User: What chemical problem does this site on an ABM domain-containing protein from Gammaproteobacteria pose for a nanobody?

Target: MNQTNTVFEILKWKSKSEVSDEQMISAVNVMVADLTTLQGFLNQTLYKDSNGFWVDVYYWETEQNAHDSNGAMADKASFKDLMGLTRA

Starting nanobody: QVQLQESGGGLVQAGGSLRLSCAASGRTISDYTMGWFRKAPGKEREFVAAILAGSDTTYYADSVKGRFAFSRDNAKNTVYLQMNSLKPEDTAVYYCVARRGFDIGFREAESWDYWGQGTQVTVSS

Predicted structure:
């Protein structure tokens, strides 16, 4: 936690081999649009590290806002579509 | 901190069934995404199943889909993996795992914060 009131989450995954960087970025951007509708969502930053992992950092006003996002996003088409691009 | 204790492993003949349990302590699991990984000799840890926080949506590795069923009992703070039609290839140490937060990376072992000690499942022919 970098600041007294801001909470962040770090997610890390690899894509399926046939998924381009552009496809992954586009799918993440669609999902971020849904995240912006959730209580307490502040910002998101997506990276790809030197080992090929996608690293996504989400910033929330409170820890509870971050935790509530799991249930809010689980049934969203954007989340399910993104999951279809990640390797098993 | 959440602590995870697996049970229900053992020796079973091919075609048989086992139910693994994972009892959690320290926190209620209703807010956690829960999962199972397995490690067989000579192989890396392999994703088996996940059950998402909130929705209880389940995901399975292709190798177990249709044979394994993952469920959550919040009243007992416990999750279960029902394993049917077991094959020798299912032989492994099975680990219960847990995480909080957004769960895109649940198929990656690196994405899980809490790991149990494992329970051995051995499937003989």
């Amino acid at each position: 936690m970098n600041q007294t009131n801001t909470v962040f989450e770090i997610l890390k995954w690899k894509s399926k081999s046939e998924v381009s960087d552009e496809q992954m970025i586009s799918a993440v951007n669609v999902m971020v649009a849904d995240l912006t509708t959730l209580q307490g969502f502040l910002n998101q930053t997506l990276y790809k590290d030197s080992n090929g992992f996608w690293v996504d950092v989400y910033y929330w006003e409170t820890e509870q806002n971050a935790h509530d996002s799991n249930g809010a996003m689980a049934d969203k088409a954007s989340f399910k579509d993104l999951m279809g691009l990640t390797r098993a | 901190q959440v602590q995870l204790q697996e049970s229900g492993g053992g020796l079973v003949q091919a075609g048989g069934s086992l139910r693994l349990s994972c009892a959690a302590s320290g926190r209620t699991i209703s807010d956690y995404t829960m999962g199972w990984f397995r490690k067989a000799p000579g192989k890396e840890r392999e994703f088996v199943a996940a059950i998402l926080a909130g929705s209880d949506t389940t995901y399975y590795a292709d190798s177990v889909k249709g044979r394994f069923a993952f469920s959550r009992d919040n009243a007992k703070n416990t999750v279960y993996l029902q394993m049917n039609s077991l094959k020798p290839e299912d032989t492994a140490v099975y680990y219960c795992v847990a995480r909080r937060g957004f769960d895109i990376g649940f198929r990656e072992a690196e994405s899980w914060d809490y790991w149990g000690q494992g329970t051995q499942v051995t499937v003989s022919s």

Reply: Its helices and strands present methionines, leucines and aromatic rings beside polar and charged groups. A binder has to cover the oily surface while compensating any polar group it strips of water. All structures and outcomes here are computational estimates, not measurements. Numbering runs sequentially along each chain, without an antibody scheme.

User: Each candidate modifies the reference, the best nanobody so far. In CDR3, Asp103 grazes target Leu11, Asn70, Phe79 and Met83. Is D103L enhancing, neutral or detrimental for affinity?

Reply: Enhancing, by prediction, so it becomes the reference. Leucine itself makes little contact, though binder Leu52 gains packing on target Ala74. The benefit probably comes from removing a charge beside hydrophobic residues.

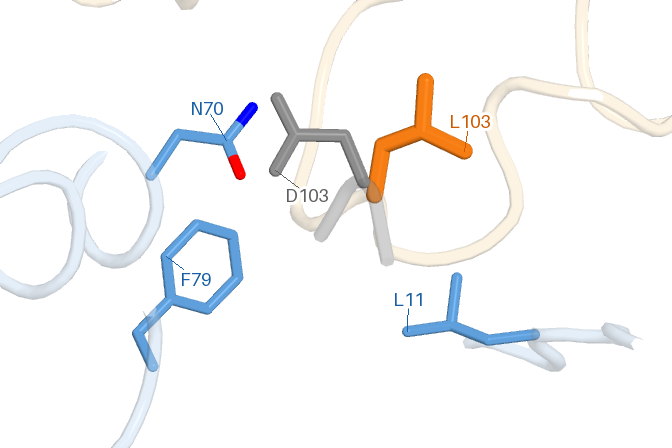
D103L near target Leu11, Asn70 and Phe79, with the old side chain gray, the new one orange and target residues blue. Here and below, any dashes link polar atoms that lie close in one sampled model; some don't hold up in repeat predictions, and the text doesn't count them.

User: Tyr59 in CDR2 rests on target Phe79 and Met83. What is the expected outcome of Y59F?

Reply: Likely comparable to the reference, which stays. Phenylalanine keeps Met83 but loses Phe79, and binder Arg100 picks up target Glu63. The hydroxyl seems dispensable.

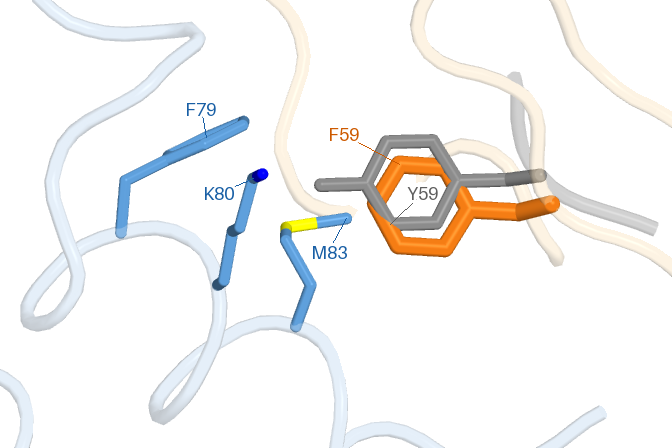
Y59F near target Phe79, Lys80 and Met83.

User: Tyr32 in CDR1 has no steady contact, while Phe102 in CDR3 lies against target Leu11, Tyr58, Asn70, Met73 and Phe79. Does Y32L/F102V favour complex formation?

Reply: It is strongly disfavoured in the prediction, and no reliable pose emerges. Valine may leave the ring's space unfilled, but the two replacements cannot be separated.

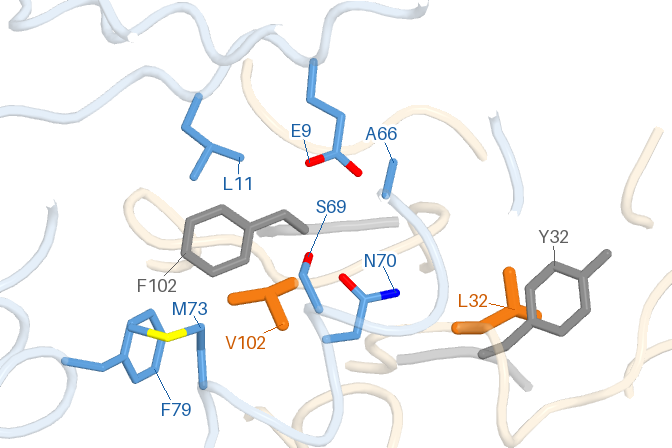
Y32L/F102V, with target residues including Leu11, Met73 and Phe79.

User: Does F102Y alone, amid those same neighbours, strengthen the hold on the target?

Reply: No, predicted binding gets much weaker, with no dependable pose. This largely hydrophobic pocket probably lacks room or a partner for the added hydroxyl.

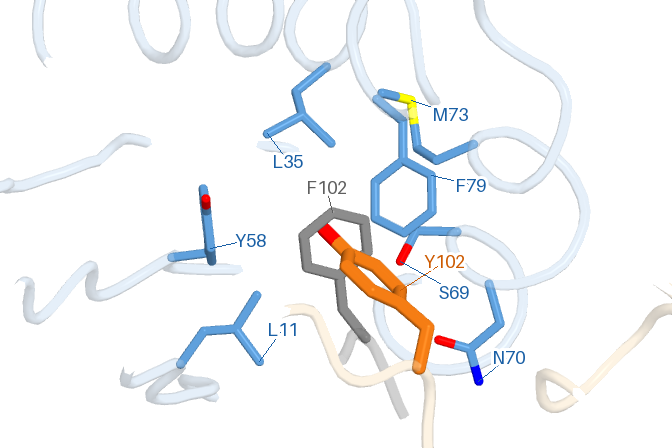
F102Y among target Leu11, Leu35, Tyr58, Met73 and Phe79.

User: Back to Tyr59, on target Phe79 and Met83. Up, down or flat after Y59V?

Reply: Down, as computed, and the binder's placement is uncertain. A short, branched side chain may not reach the surface that a ring covers.

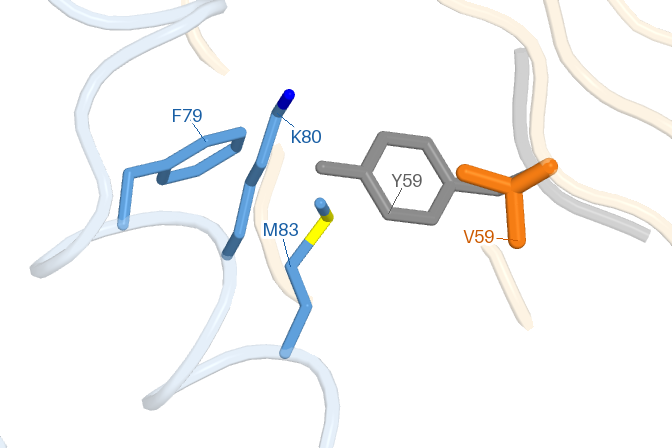
Y59V near target Phe79, Lys80 and Met83.

User: Gly54 in CDR2 just brushes target Gly71. How would you classify G54D?

Reply: Detrimental to predicted affinity. Aspartate only skims target Asn70 and Gly71, while binder Tyr59 loses target Met83 and binder Arg107 loses target Arg87. An unpaired charge or lost glycine flexibility could be responsible.

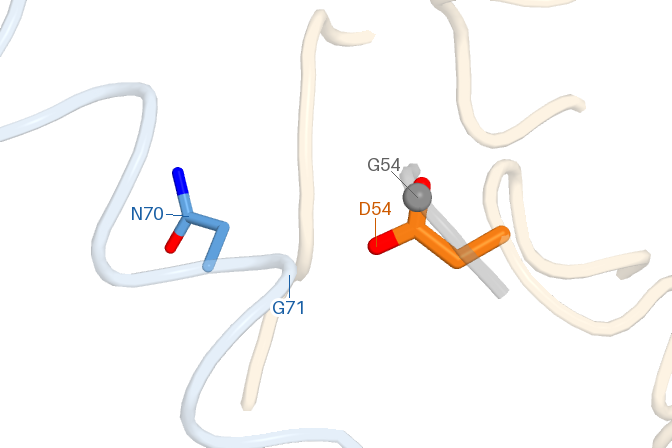
G54D beside target Asn70 and Gly71.

User: Arg100 in CDR3 lies against target His67 and hydrogen-bonds to it. How does R100Y compare?

Reply: Likely impaired relative to the reference. Tyrosine keeps the packing but drops the hydrogen bond, suggesting that covering this polar helix face is not enough.

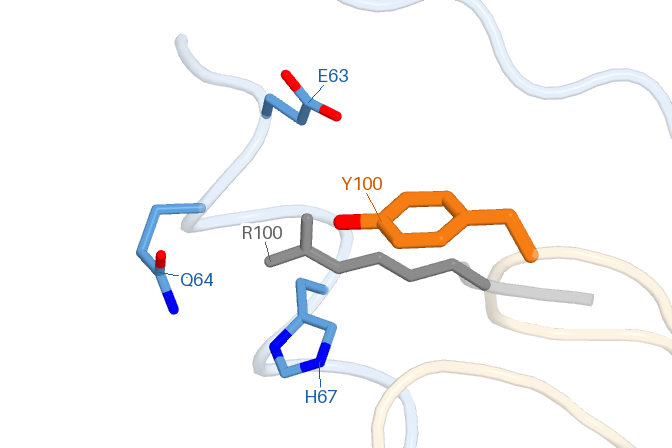
R100Y near target Glu63, Gln64 and His67.

User: In CDR3, the Gly101 backbone bonds to target Asn70, and Ile104 contacts target Leu11, Trp13, Met31, Leu82 and Met83. Is the complex favoured or disfavoured by G101S/I104A?

Reply: Disfavoured in the model, with no trustworthy pose. Alanine could leave a hydrophobic gap and serine could strain the loop, but neither is isolated.

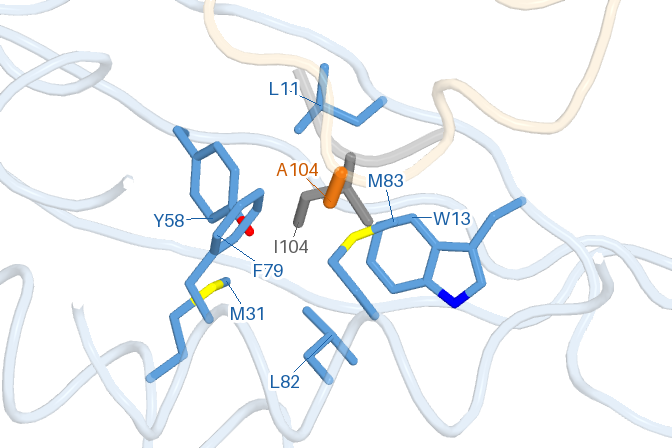
I104A among target Leu11, Trp13, Met31, Leu82 and Met83.

User: Asp31 in CDR1 hardly reaches target His67, and Glu110 in CDR3 has no lasting contact. Does D31F/E110D strengthen binding?

Reply: No, binding is predicted to weaken, and the pose is unresolved. The sparse original contacts do not explain why.

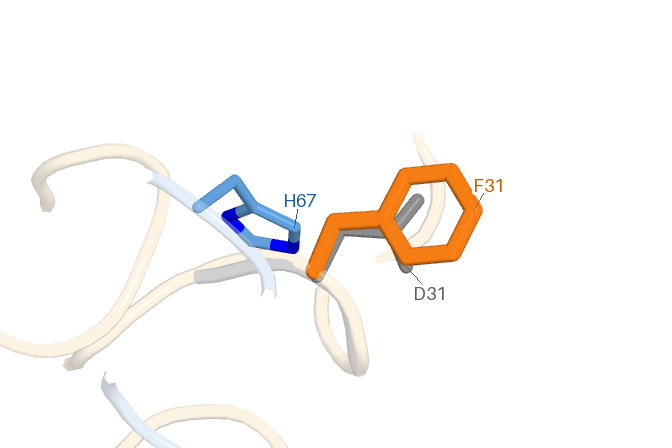
D31F near target His67, with the variant laid onto the earlier design's pose.

User: Tyr59 still sits on target Phe79 and Met83, and Arg99 in CDR3 grazes target Ile10 and Leu11. Up, down or flat after Y59F/R99Q?

Reply: Down in the prediction, without a reliable pose. Since Y59F alone is about neutral, suspicion falls on R99Q or the combination. Arginine's charge may matter despite its light contact.

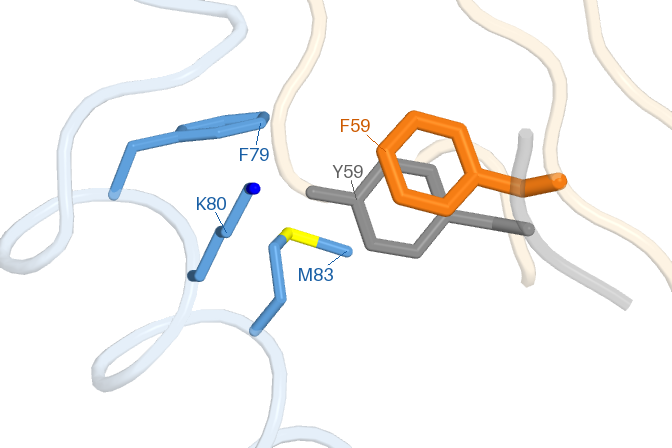
Y59F beside target Phe79, Lys80 and Met83.

User: Arg107 in CDR3 leans on target Arg87 and Ala88. Is R107Y enhancing, neutral or detrimental?

Reply: Enhancing, as modelled, and it joins D103L in the reference. Tyrosine touches the same two residues, plausibly preserving the packing while relieving repulsion between two arginines.

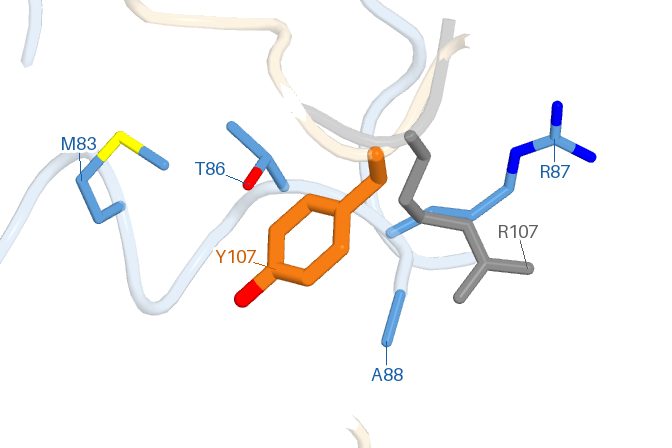
R107Y near target Met83, Thr86, Arg87 and Ala88.

User: Phe106 in CDR3 contacts target Met83. What is expected from F106V?

Reply: Likely comparable binding, so the reference is unchanged. Valine still reaches Met83, suggesting that a ring is optional here. Binder Arg99 gains a hydrogen bond to the target Ile10 backbone, while binder Gly101 and Phe102 lose backbone bonds.

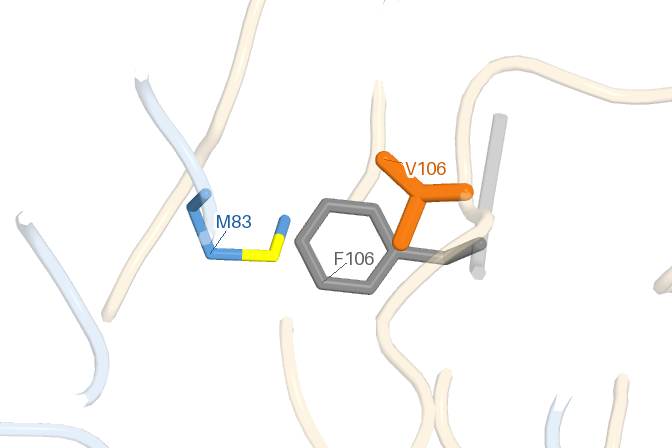
F106V beside target Met83.

User: Phe102 now nestles among target Leu11, Met31, Leu35, Tyr58, Ser69, Met73 and Phe79, its backbone bonded to target Glu9. Does F102W favour the complex?

Reply: It is predicted to disfavour it. Tryptophan keeps much of the packing but loses Ser69 and Met73. Its backbone bond switches to target Asn70, and binder Gly101 loses its own bond there. The larger ring probably displaces the loop.

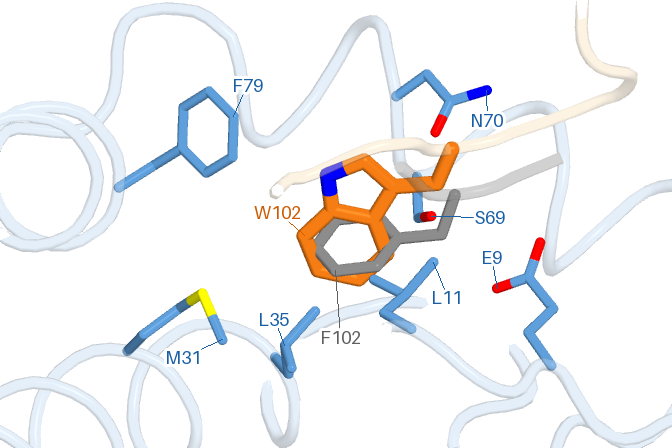
F102W among target Glu9, Leu11, Met31, Leu35, Asn70 and Phe79.

User: Ser111 in CDR3 makes only glancing contact with target Lys12. Does S111N strengthen the hold?

Reply: Yes, predicted binding is much stronger, and S111N is carried forward. Asparagine lies against target Leu11 and hydrogen-bonds to the Lys12 backbone, so its longer amide apparently suits this strand. Binder Arg99 also gains a salt bridge to target Glu9, though binder Tyr59 and Phe102 shed some packing.

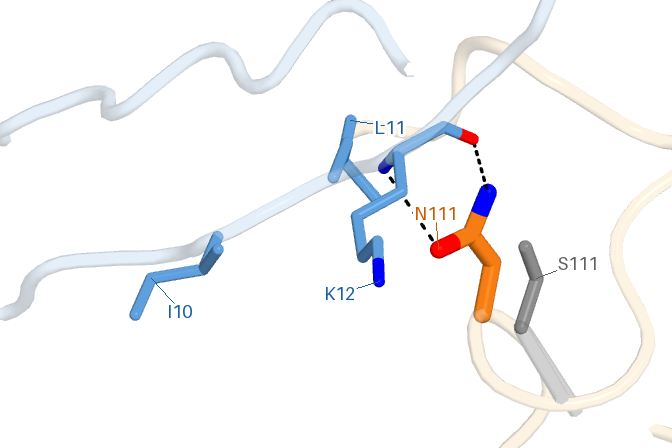
S111N beside target Ile10, Leu11 and Lys12.

User: Tyr59 now rests only on target Met83. Up, down or flat after Y59D?

Reply: Down, by computation. Aspartate makes no steady contact, and binder Glu108 loses target Phe53. A short, charged group is probably a poor match for methionine.

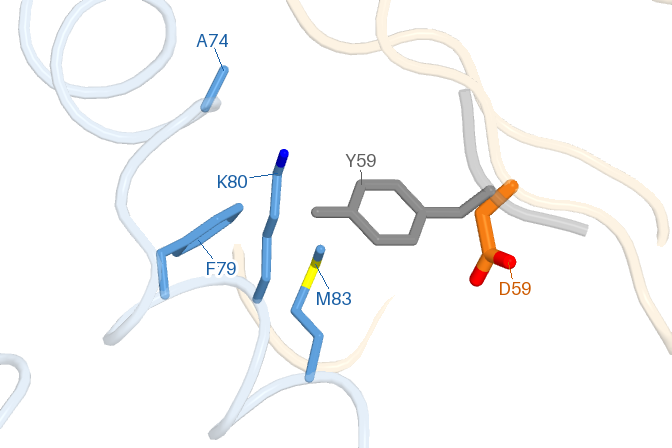
Y59D near target Ala74, Phe79, Lys80 and Met83.

User: Leu52 in CDR2 touches target Ala74 and Phe79, with Tyr59 on target Met83. How would you classify L52Y/Y59W?

Reply: Detrimental in the prediction. The new rings keep Phe79 and Met83, but Ala74 is lost, as are binder backbone bonds to target His67, Asn70 and Gly71. Extra bulk may shift the loops, though neither replacement can be singled out.

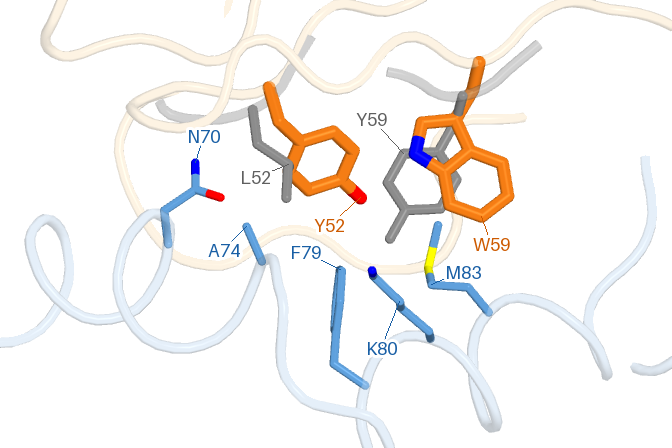
L52Y/Y59W near target Asn70, Ala74, Phe79 and Met83.

User: Asn111 contacts target Leu11 and bonds to the target Lys12 backbone. What is expected from N111G?

Reply: Likely impaired binding relative to the reference. Glycine holds neither contact, and binder Ile104 loses target Leu82. This supports the idea that the amide anchors the loop.

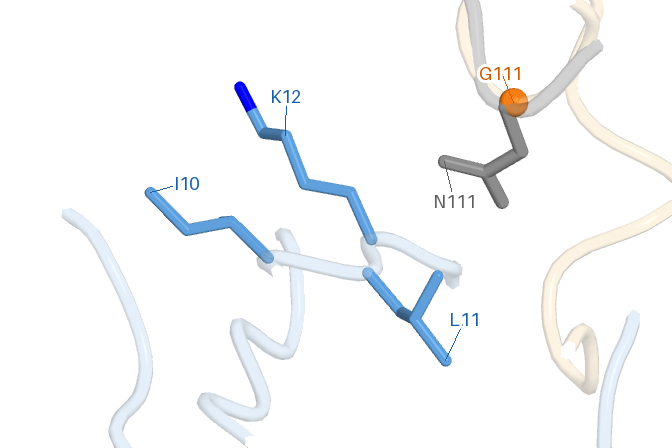
N111G beside target Ile10, Leu11 and Lys12.

User: Thr57 in CDR2 skims target Ala74 and Asp75, while Ile104 meets target Leu11, Trp13, Phe79, Leu82 and Met83. Is the complex favoured by T57N/I104F?

Reply: Favoured, as predicted, making this the reference. Asn57 hydrogen-bonds to Asp75 and the Ala74 backbone, and Phe104 adds target Met31 to the isoleucine's contacts. Better polar pairing and fuller packing may both contribute, despite the loss of binder Arg99's salt bridge, but the credit cannot be divided.

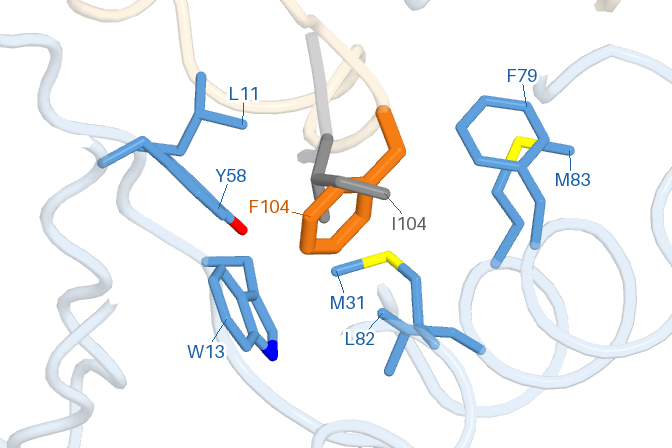
I104F among target Leu11, Trp13, Met31, Phe79, Leu82 and Met83.

User: Which design is best overall?

Reply: The one carrying T57N/D103L/I104F/R107Y/S111N. It is predicted to bind far better than the start, with a confidently modelled interface.

Final nanobody: QVQLQESGGGLVQAGGSLRLSCAASGRTISDYTMGWFRKAPGKEREFVAAILAGSDNTYYADSVKGRFAFSRDNAKNTVYLQMNSLKPEDTAVYYCVARRGFLFGFYEAENWDYWGQGTQVTVSS

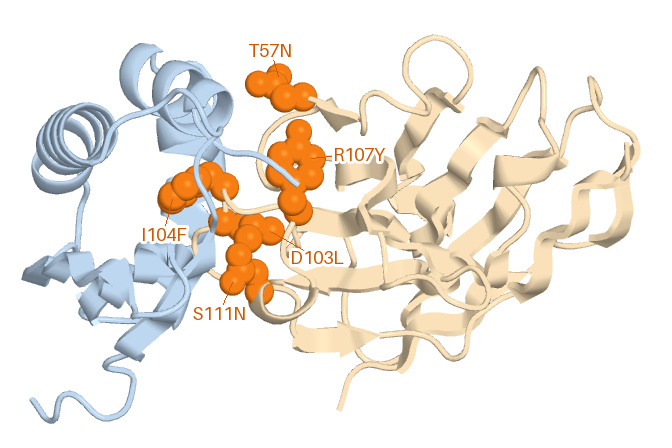
The final complex, with the target pale blue, the binder pale orange and side chains that differ from the start as orange spheres.

User: What does this target want from a binder?

Reply: The predictions favour a hydrophobic CDR3 core with polar contacts around it. Binder Phe102 fits among target Leu11, Met31, Leu35, Tyr58, Met73 and Phe79, while Phe104 extends the packing to target Trp13, Leu82 and Met83. Leucine is preferred over aspartate at binder position 103, and tyrosine over arginine at 107. Position 59 accepts tyrosine or phenylalanine, and 106 tolerates valine.

Around that core, they favour binder Asn111 against the target Lys12 backbone and Arg100 by target Glu63 and His67. Asn57 beside target Asp75 also looks suitable, though its support comes only in combination with Phe104.

They argue against tyrosine or tryptophan at binder position 102, valine or aspartate at 59, aspartate at 54, and giving up the hydrogen-bonding side chains at 100 and 111.